Designing a nanobody against a Methylobacterium protein

A site built mostly from beta strands poses a chemical problem: aromatic, acidic and basic side chains lie side by side, and a binder must cover the oily ones without stranding the charges. The target here is a Methylobacterium protein of unassigned function, possibly a single domain of it.

Target sequence: MRLMILAVVALSASQAAADPCDIAAARIAAQVGGSVRTRIGPAIKMQHPEAANFSLDCKGAIISRVSGSKDDPGSVAGFAQLIARTSSLALGTTEDQAAGVMLSCVRAASRAAGTLKEAKASGLKVECFVKGDYVALEVTRP

Starting nanobody: QVQLQESGGGLVQAGGSLRLSCAASGNILIILLMGWYRQAPGKEREFVAAISSSGTTNYADSVKGRFTISRDNAKNTVYLQMNSLKPEDTAVYYCASIFRGYWGQGTQVTVSS

The two are predicted to dock like this:
């Protein structure tokens, strides 16, 4: 009886509210130590201590974009680790591959503060913007 | 899916002020970086100001101290307060979602001497 009730509840939750992309986002949020806040259209707004902004975009059932920003003078390393790990989980690369492309982009944007930069490698595209303490990244698969 | 509409442009005397608004249809809260660009006749479009969804701001050097960008996420609206206007501020001003490539149609600002 108890096992049948749990199975019915799980099926009901899966059928009533479960979007495969929402499920993936919730799992990734838990894995990186963050939480899902809300979904608005294709975008899932998330929260994490290492990011001022953190979100995932859905394209149908899959996550197609990882976005984040940091805007304080604290360590950027935790923010970079968050976005690299999230990109690995969401976009199917290794964490090191994602970190490498992100770092390439941020270095270019740091040399040209206030200019949008792009880097492509390892099957990822990173767009980035750096000015002062503000760093913003968007990661997609081209 | 996201449409941006600027308003608040017009003709103003040098030294005057204008406030531009950029209203979004759909939900702009998910867009990390919103900005204002401007284009004078015969010139390339140039960056004016940017604001993150958390409110962190960035300005072109030519407008720093005179212009203030702000946002109201509850109203899906971004603002540009322009003070101490100069003839060289004359341009069409565009609101944009910088990473997503959404642009408004533009609003004319004309500063007479």
């Amino acid at each position: 009886m108890r096992l049948m009730i749990l199975a019915v509840v799980a099926l009901s939750a899966s059928q009533a509210a479960a979007d495969p992309c929402d499920i993936a986002a919730a799992r990734i949020a838990a894995q990186v130590g963050g939480s899902v806040r809300t979904r608005i259209g294709p975008a899932i707004k998330m929260q994490h201590p290492e990011a001022a902004n953190f979100s995932l975009d859905c394209k149908g059932a899959i996550i197609s974009r990882v976005s984040g920003s940091k805007d304080d003078p604290g360590s950027v390393a935790g923010f970079a680790q968050l976005i690299a790990r999230t990109s690995s989980l969401a976009l199917g690369t290794t964490e090191d591959q994602a970190a490498g492309v992100m770092l390439s982009c941020v270095r270019a944007a740091s040399r040209a503060a206030g200019t949008l930069k792009e880097a492509k490698a390892s099957g990822l595209k990173v767009e980035c913007f750096v000015k002062g303490d503000y760093v913003a990244l968007e990661v997609t698969r081209p | 899916q996201v449409q941006l509409q600027e308003s608040g442009g017009g003709l103003v005397q040098a030294g005057g002020s204008l406030r531009l608004s950029c209203a979004a249809s759909g939900n702009i809260l998910i867009i990390l970086l919103m900005g204002w660009y401007r284009q004078a006749p015969g010139k390339e479009r140039e960056f004016v100001a940017a604001i993150s969804s958390s409110g962190t701001t960035n300005y072109a050097d030519s407008v720093k101290g005179r212009f203030t960008i702000s946002r109201d996420n509850a109203k899906n609206t971004v603002y540009l307060q322009m003070n101490s206007l100069k003839p060289e501020d004359t341009a069409v001003y565009y609101c944009a979602s910088i990473f997503r490539g959404y642009w408004g149609q533009g609003t004319q600002v004309t500063v007479s001497s």

Every structure and binding outcome below is predicted by computation, and none is measured. Each variant is compared with the reference, the best design so far. Numbering is sequential along each chain, not by an antibody scheme. Target residues are always marked "target"; all others belong to the nanobody, either to its binding loops (CDR1 to CDR3) or to its framework.

1. Q: In what direction, if any, does I30S in CDR1 move predicted binding? A: Upward, and this variant becomes the reference. The starting design has no reliable placement on the target, whereas this one docks, with S30 just grazing target I40 and K45. Such light contacts do not explain the gain.

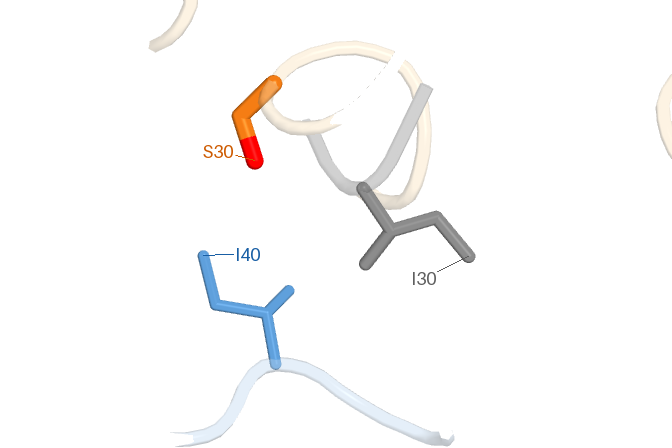
I30S near target I40, with the old binder laid onto the new pose; old side chains are gray, new ones orange and target residues blue. The close-ups each come from a single predicted structure, whose polar contacts are dashed; the discussion ignores those that don't recur across predictions.

2. Q: What should we expect from L29R in CDR1 with N58L in CDR2? A: Expect much stronger binding; both are carried forward. L29 has no steady partner, while R29 rests against target I40. L58 keeps the asparagine's contacts with target K131 and Y134 and adds target F129, plausibly because leucine suits an aromatic patch. Elsewhere, L32 meets target N53, framework Y37 hydrogen-bonds to the backbone of target G114, and S54 bonds to target D71. I31 leaves target A43, and D61 loses its salt bridge to target K131. Neither substitution can be credited alone.

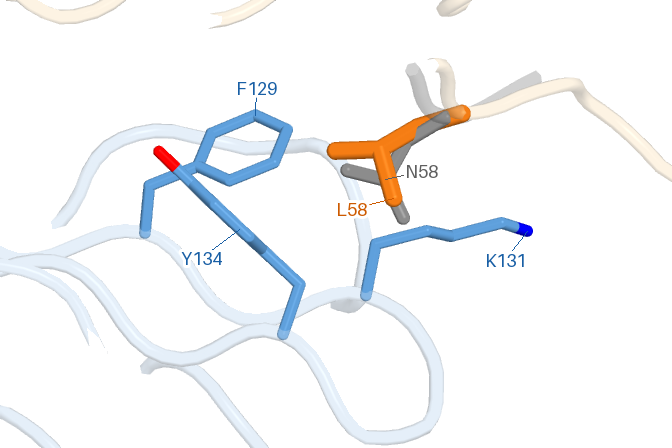
N58L with target F129, K131 and Y134.

3. Q: Is a variant with S53Y in CDR2 and F99W in CDR3 predicted to bind more tightly or more loosely? A: Far more loosely, with no dependable docking. In the reference, S53 hydrogen-bonds to target N53, and F99 nestles among target L116, E127, C128, F129, A136, L137 and E138. Larger rings may not fit, though either substitution could be responsible.

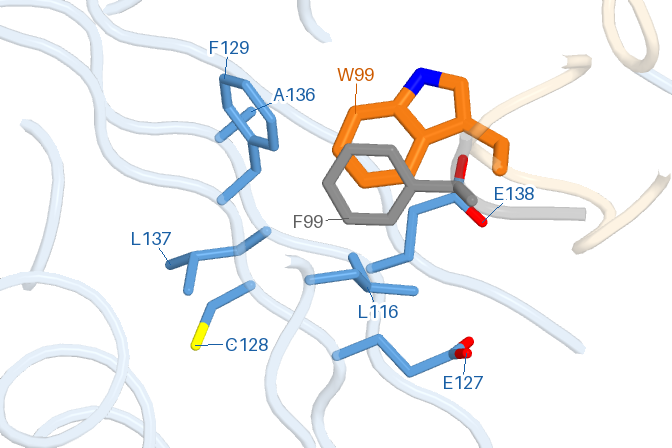
F99W laid onto the earlier pose, among target L116, E127, C128, F129, A136, L137 and E138.

4. Q: What is the computed verdict on L58S in CDR2? A: Unfavorable: much weaker binding. Serine keeps target K131 but gives up target F129 and Y134. S53 gains a hydrogen bond to target K45, but Y37, F47 and I98 lose their contacts with target G114, K131 and L116, respectively. This lone substitution suggests that leucine's nonpolar cover of the aromatic pair steadies the wider interface.

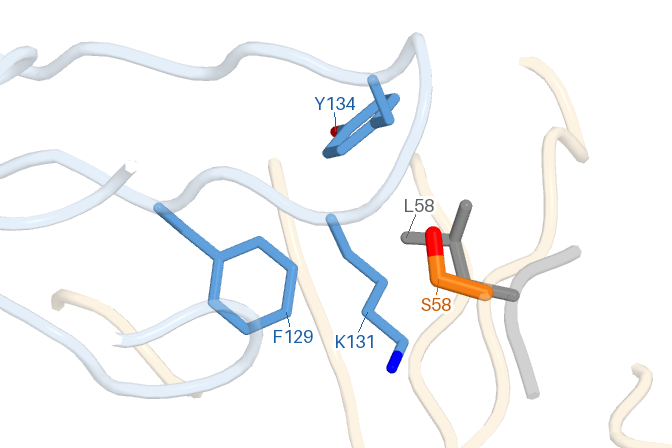
L58S with target F129, K131 and Y134.

5. Q: Does T56V in CDR2 with R100H in CDR3 alter recognition of the target? A: Yes, predicted recognition is weaker. Valine touches target D71 and Y134 but lacks threonine's hydrogen bond to the former. Histidine hydrogen-bonds to target E138, replacing arginine's salt bridges to target D57 and E138, and F99 slips off target L137. Either polar loss could matter.

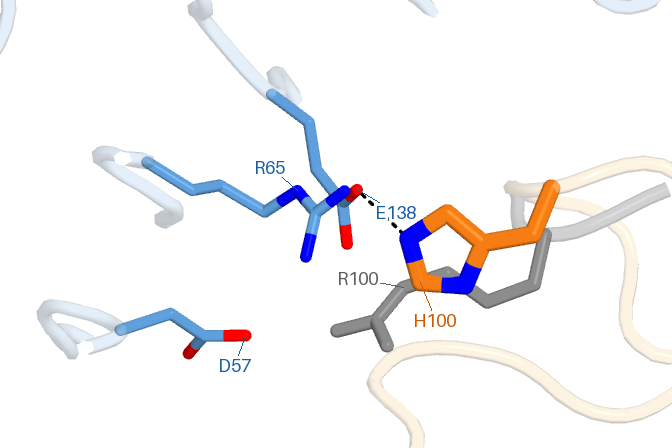
R100H with target D57, R65 and E138.

6. Q: Which way do S30G and L33G, both in CDR1, move predicted binding? A: Sharply downward, leaving no trustworthy placement. S30 only brushes target I40 and A43, but L33 lies against target F129 and Y134. Glycine removes that packing and may also make the loop too flexible.

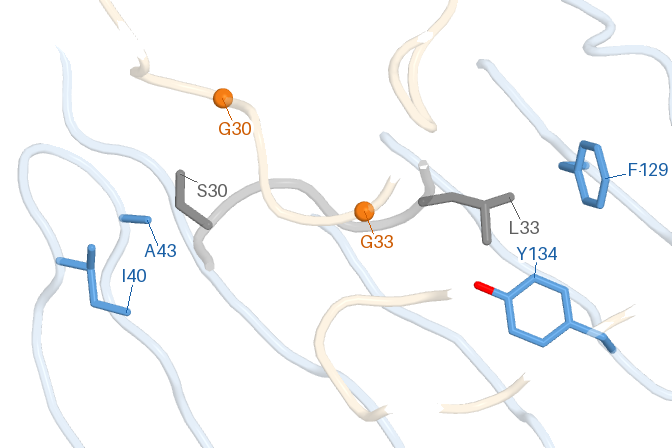
L33G and S30G laid onto the earlier pose, with target I40, A43, F129 and Y134.

7. Q: What would you expect from L33I in CDR1 with S53K in CDR2? A: Expect far weaker binding; the variant finds no settled position. Isoleucine branches closer to the backbone and may fit target F129 and Y134 less well than leucine. Lysine replaces the serine bonded to target N53 and could be repelled by target K45. These effects cannot be separated here.

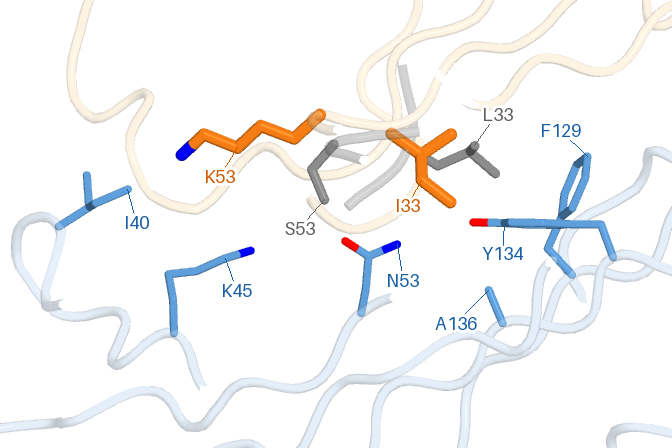
L33I and S53K laid onto the earlier pose, near target K45, N53, F129 and Y134.

8. Q: Does L33Y in CDR1 make modelled binding tighter or looser? A: Much looser. Tyrosine trades leucine's partners, target F129 and Y134, for target S69 and A136 and a hydrogen bond to target D71. L32 gains target G68, but Y37, S52 and I98 part from target G114, Y134 and L116, respectively. The new contacts apparently cannot replace leucine's fit against the aromatic pair.

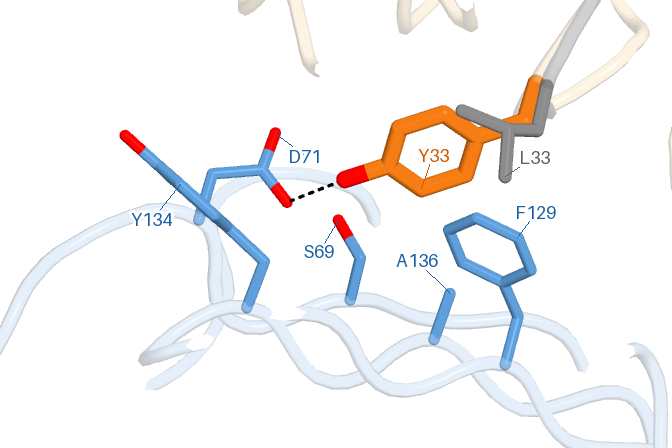
L33Y with target S69, D71, F129, Y134 and A136.

9. Q: What is the verdict on L32I in CDR1 with F99V in CDR3? A: Unfavorable: far weaker predicted binding, and an uncertain placement. Valine is probably too small to fill the broad seat of F99, which spans target L116, F129 and E138. Isoleucine may also disturb the contact of L32 with target N53.

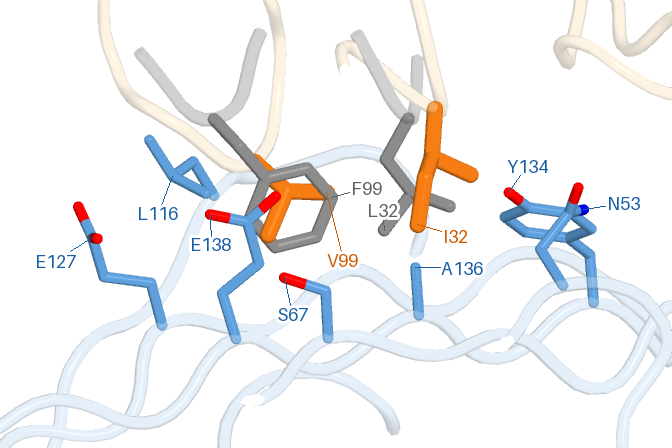
F99V and L32I with target N53, S67, L116, E127, Y134, A136 and E138.

10. Q: Does L32Y in CDR1 with R100S in CDR3 affect recognition? A: Yes, it is badly compromised in the prediction. Neither new side chain holds a steady contact. Position 32 loses target N53, position 100 loses its salt bridges to target D57 and E138, and F99 leaves target L137. Short, neutral serine seems a poor match for that acidic pair, though the tyrosine may share the cost.

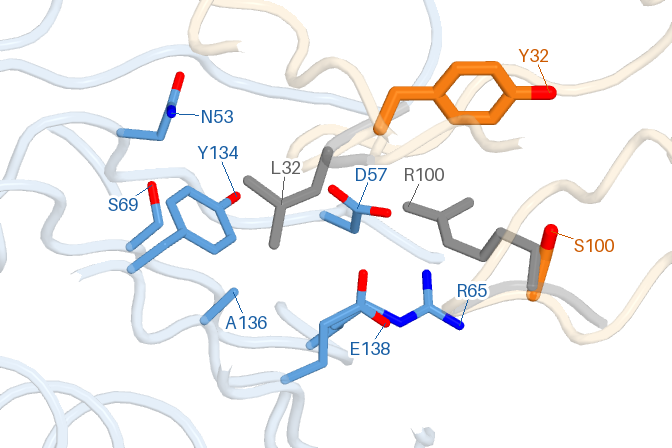
L32Y and R100S near target N53, D57, R65 and E138.

11. Q: In what direction do T56A and Y59L, both in CDR2, move computed binding? A: Downward. Alanine still touches target D71 but cannot hydrogen-bond to it, while position 59 only skims target K131 before and after. The missing threonine hydroxyl is a plausible cause, as with T56V, but it is not isolated.

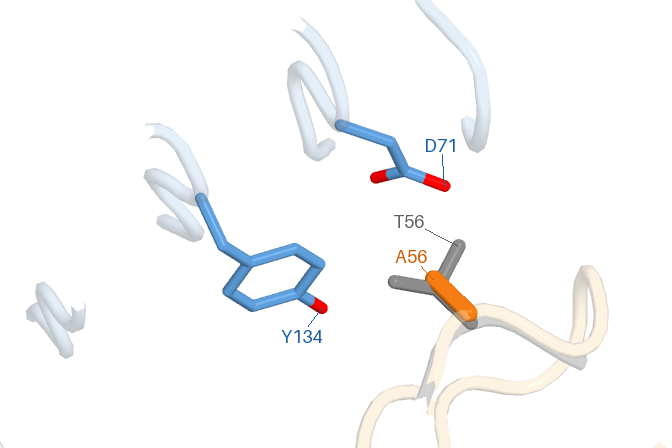
T56A with target D71 and Y134.

12. Q: What should we expect from S52D and S54N in CDR2? A: Expect stronger binding; this becomes the reference. D52 keeps serine's packing against target Y134 and adds hydrogen bonds to target N53 and Y134, despite the like charge of target D71 nearby. N54 exchanges serine's bonds to target N53 and D71 for one to the backbone of target A52, and leans on target N53. The rearranged network seems to outweigh the repulsion.

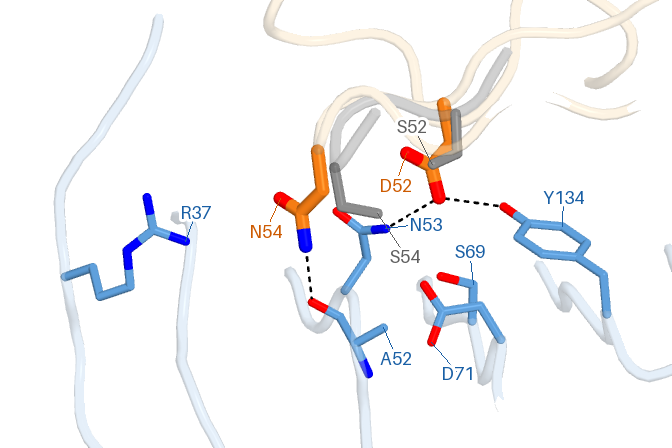
S52D and S54N with target R37, A52, N53, S69, D71 and Y134.

13. Q: With L58I in CDR2 and R100L in CDR3, is predicted binding tighter or looser? A: Looser than the reference. Isoleucine keeps target Y134 but touches target K131 instead of F129. L100 hardly reaches target R65; it removes arginine's like-charge encounter there, but also the salt bridges to target D57 and E138. Both the aromatic contact and the charge pairing may be missed.

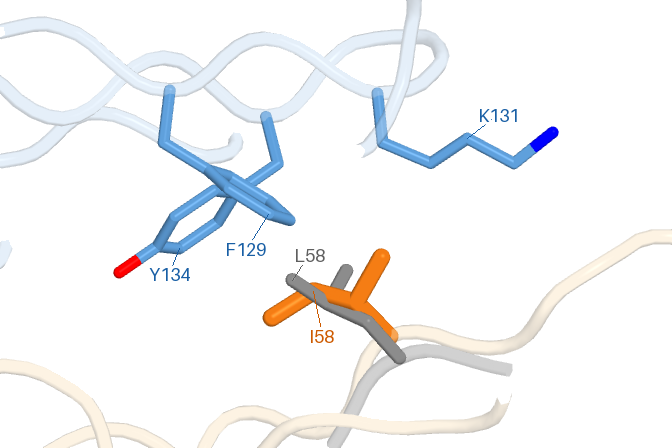
L58I with target F129, K131 and Y134.

14. Q: What is the computed verdict on L33E in CDR1 with I98V in CDR3? A: Unfavorable: much weaker binding, with no credible docking. In the reference, L33 and I98 both press on target F129, and L33 also on target Y134. Burying a carboxylate there is probably costly, and the shorter valine may thin the packing further.

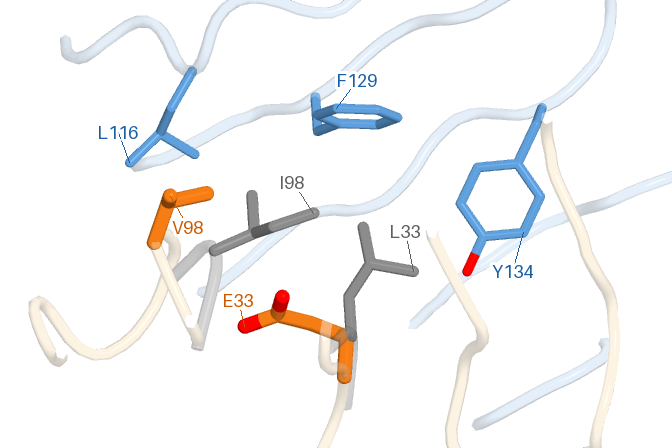
I98V and L33E laid onto the earlier pose, with target L116, F129 and Y134.

15. Q: Does S30F in CDR1 with S53D in CDR2 alter recognition? A: Yes, predicted recognition improves, and both are kept. Position 30 shifts from target I40 to P42, a good partner for an aromatic ring. D53 swaps serine's hydrogen bond to target N53 for a salt bridge to target K45. D61 regains its bridge to target K131, while N54 leaves target N53. Either substitution, or both, may supply the gain.

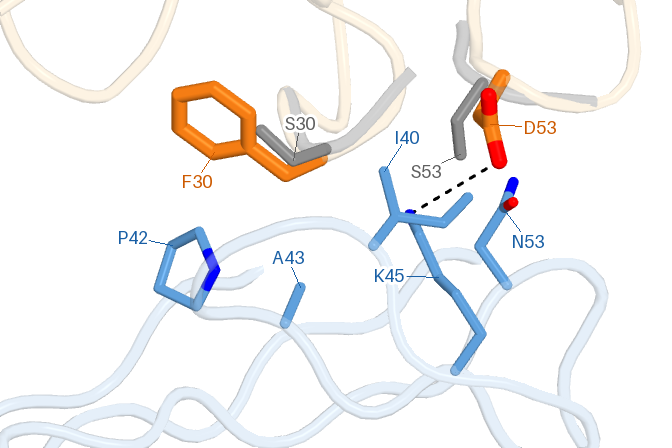
S30F and S53D with target I40, P42, A43, K45 and N53.

Variant 15 is the best overall. It carries L29R, I30F, S52D, S53D, S54N and N58L, has a confidently modelled interface, and is predicted to bind far better than the start.

Final sequence: QVQLQESGGGLVQAGGSLRLSCAASGNIRFILLMGWYRQAPGKEREFVAAIDDNGTTLYADSVKGRFTISRDNAKNTVYLQMNSLKPEDTAVYYCASIFRGYWGQGTQVTVSS

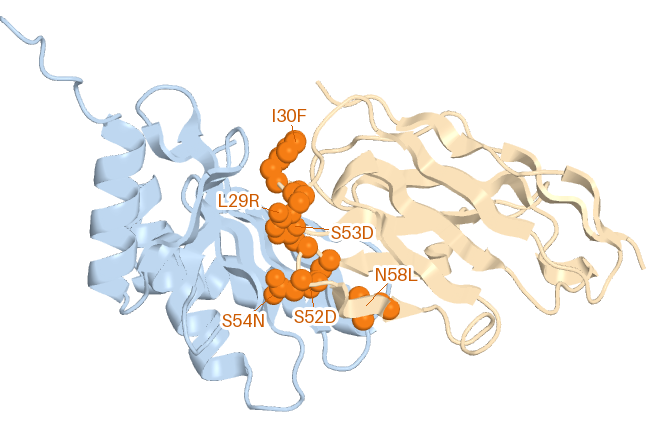
The final complex, with the target pale blue, the binder pale orange and side chains that differ from the start as orange spheres.

The predictions favor a closely fitted nonpolar core. Leucines at 33 and 58 cover target F129 and Y134, and single substitutions support both. F47 and I98 also meet target F129, while F99 fills the seat beside target L116 and A136.

Around this core they favor matched polar partners, although the evidence comes from paired substitutions: arginine at 100 for target D57 and E138, aspartate at 53 for target K45, threonine at 56 for target D71, and hydrogen bonds from D52 and N54. R29 and F30 add packing against target I40 and P42. The predictions argue against resizing F99, replacing either core leucine or L32, placing tyrosine or lysine at 53, and removing the hydroxyl at 56 or the positive charge at 100.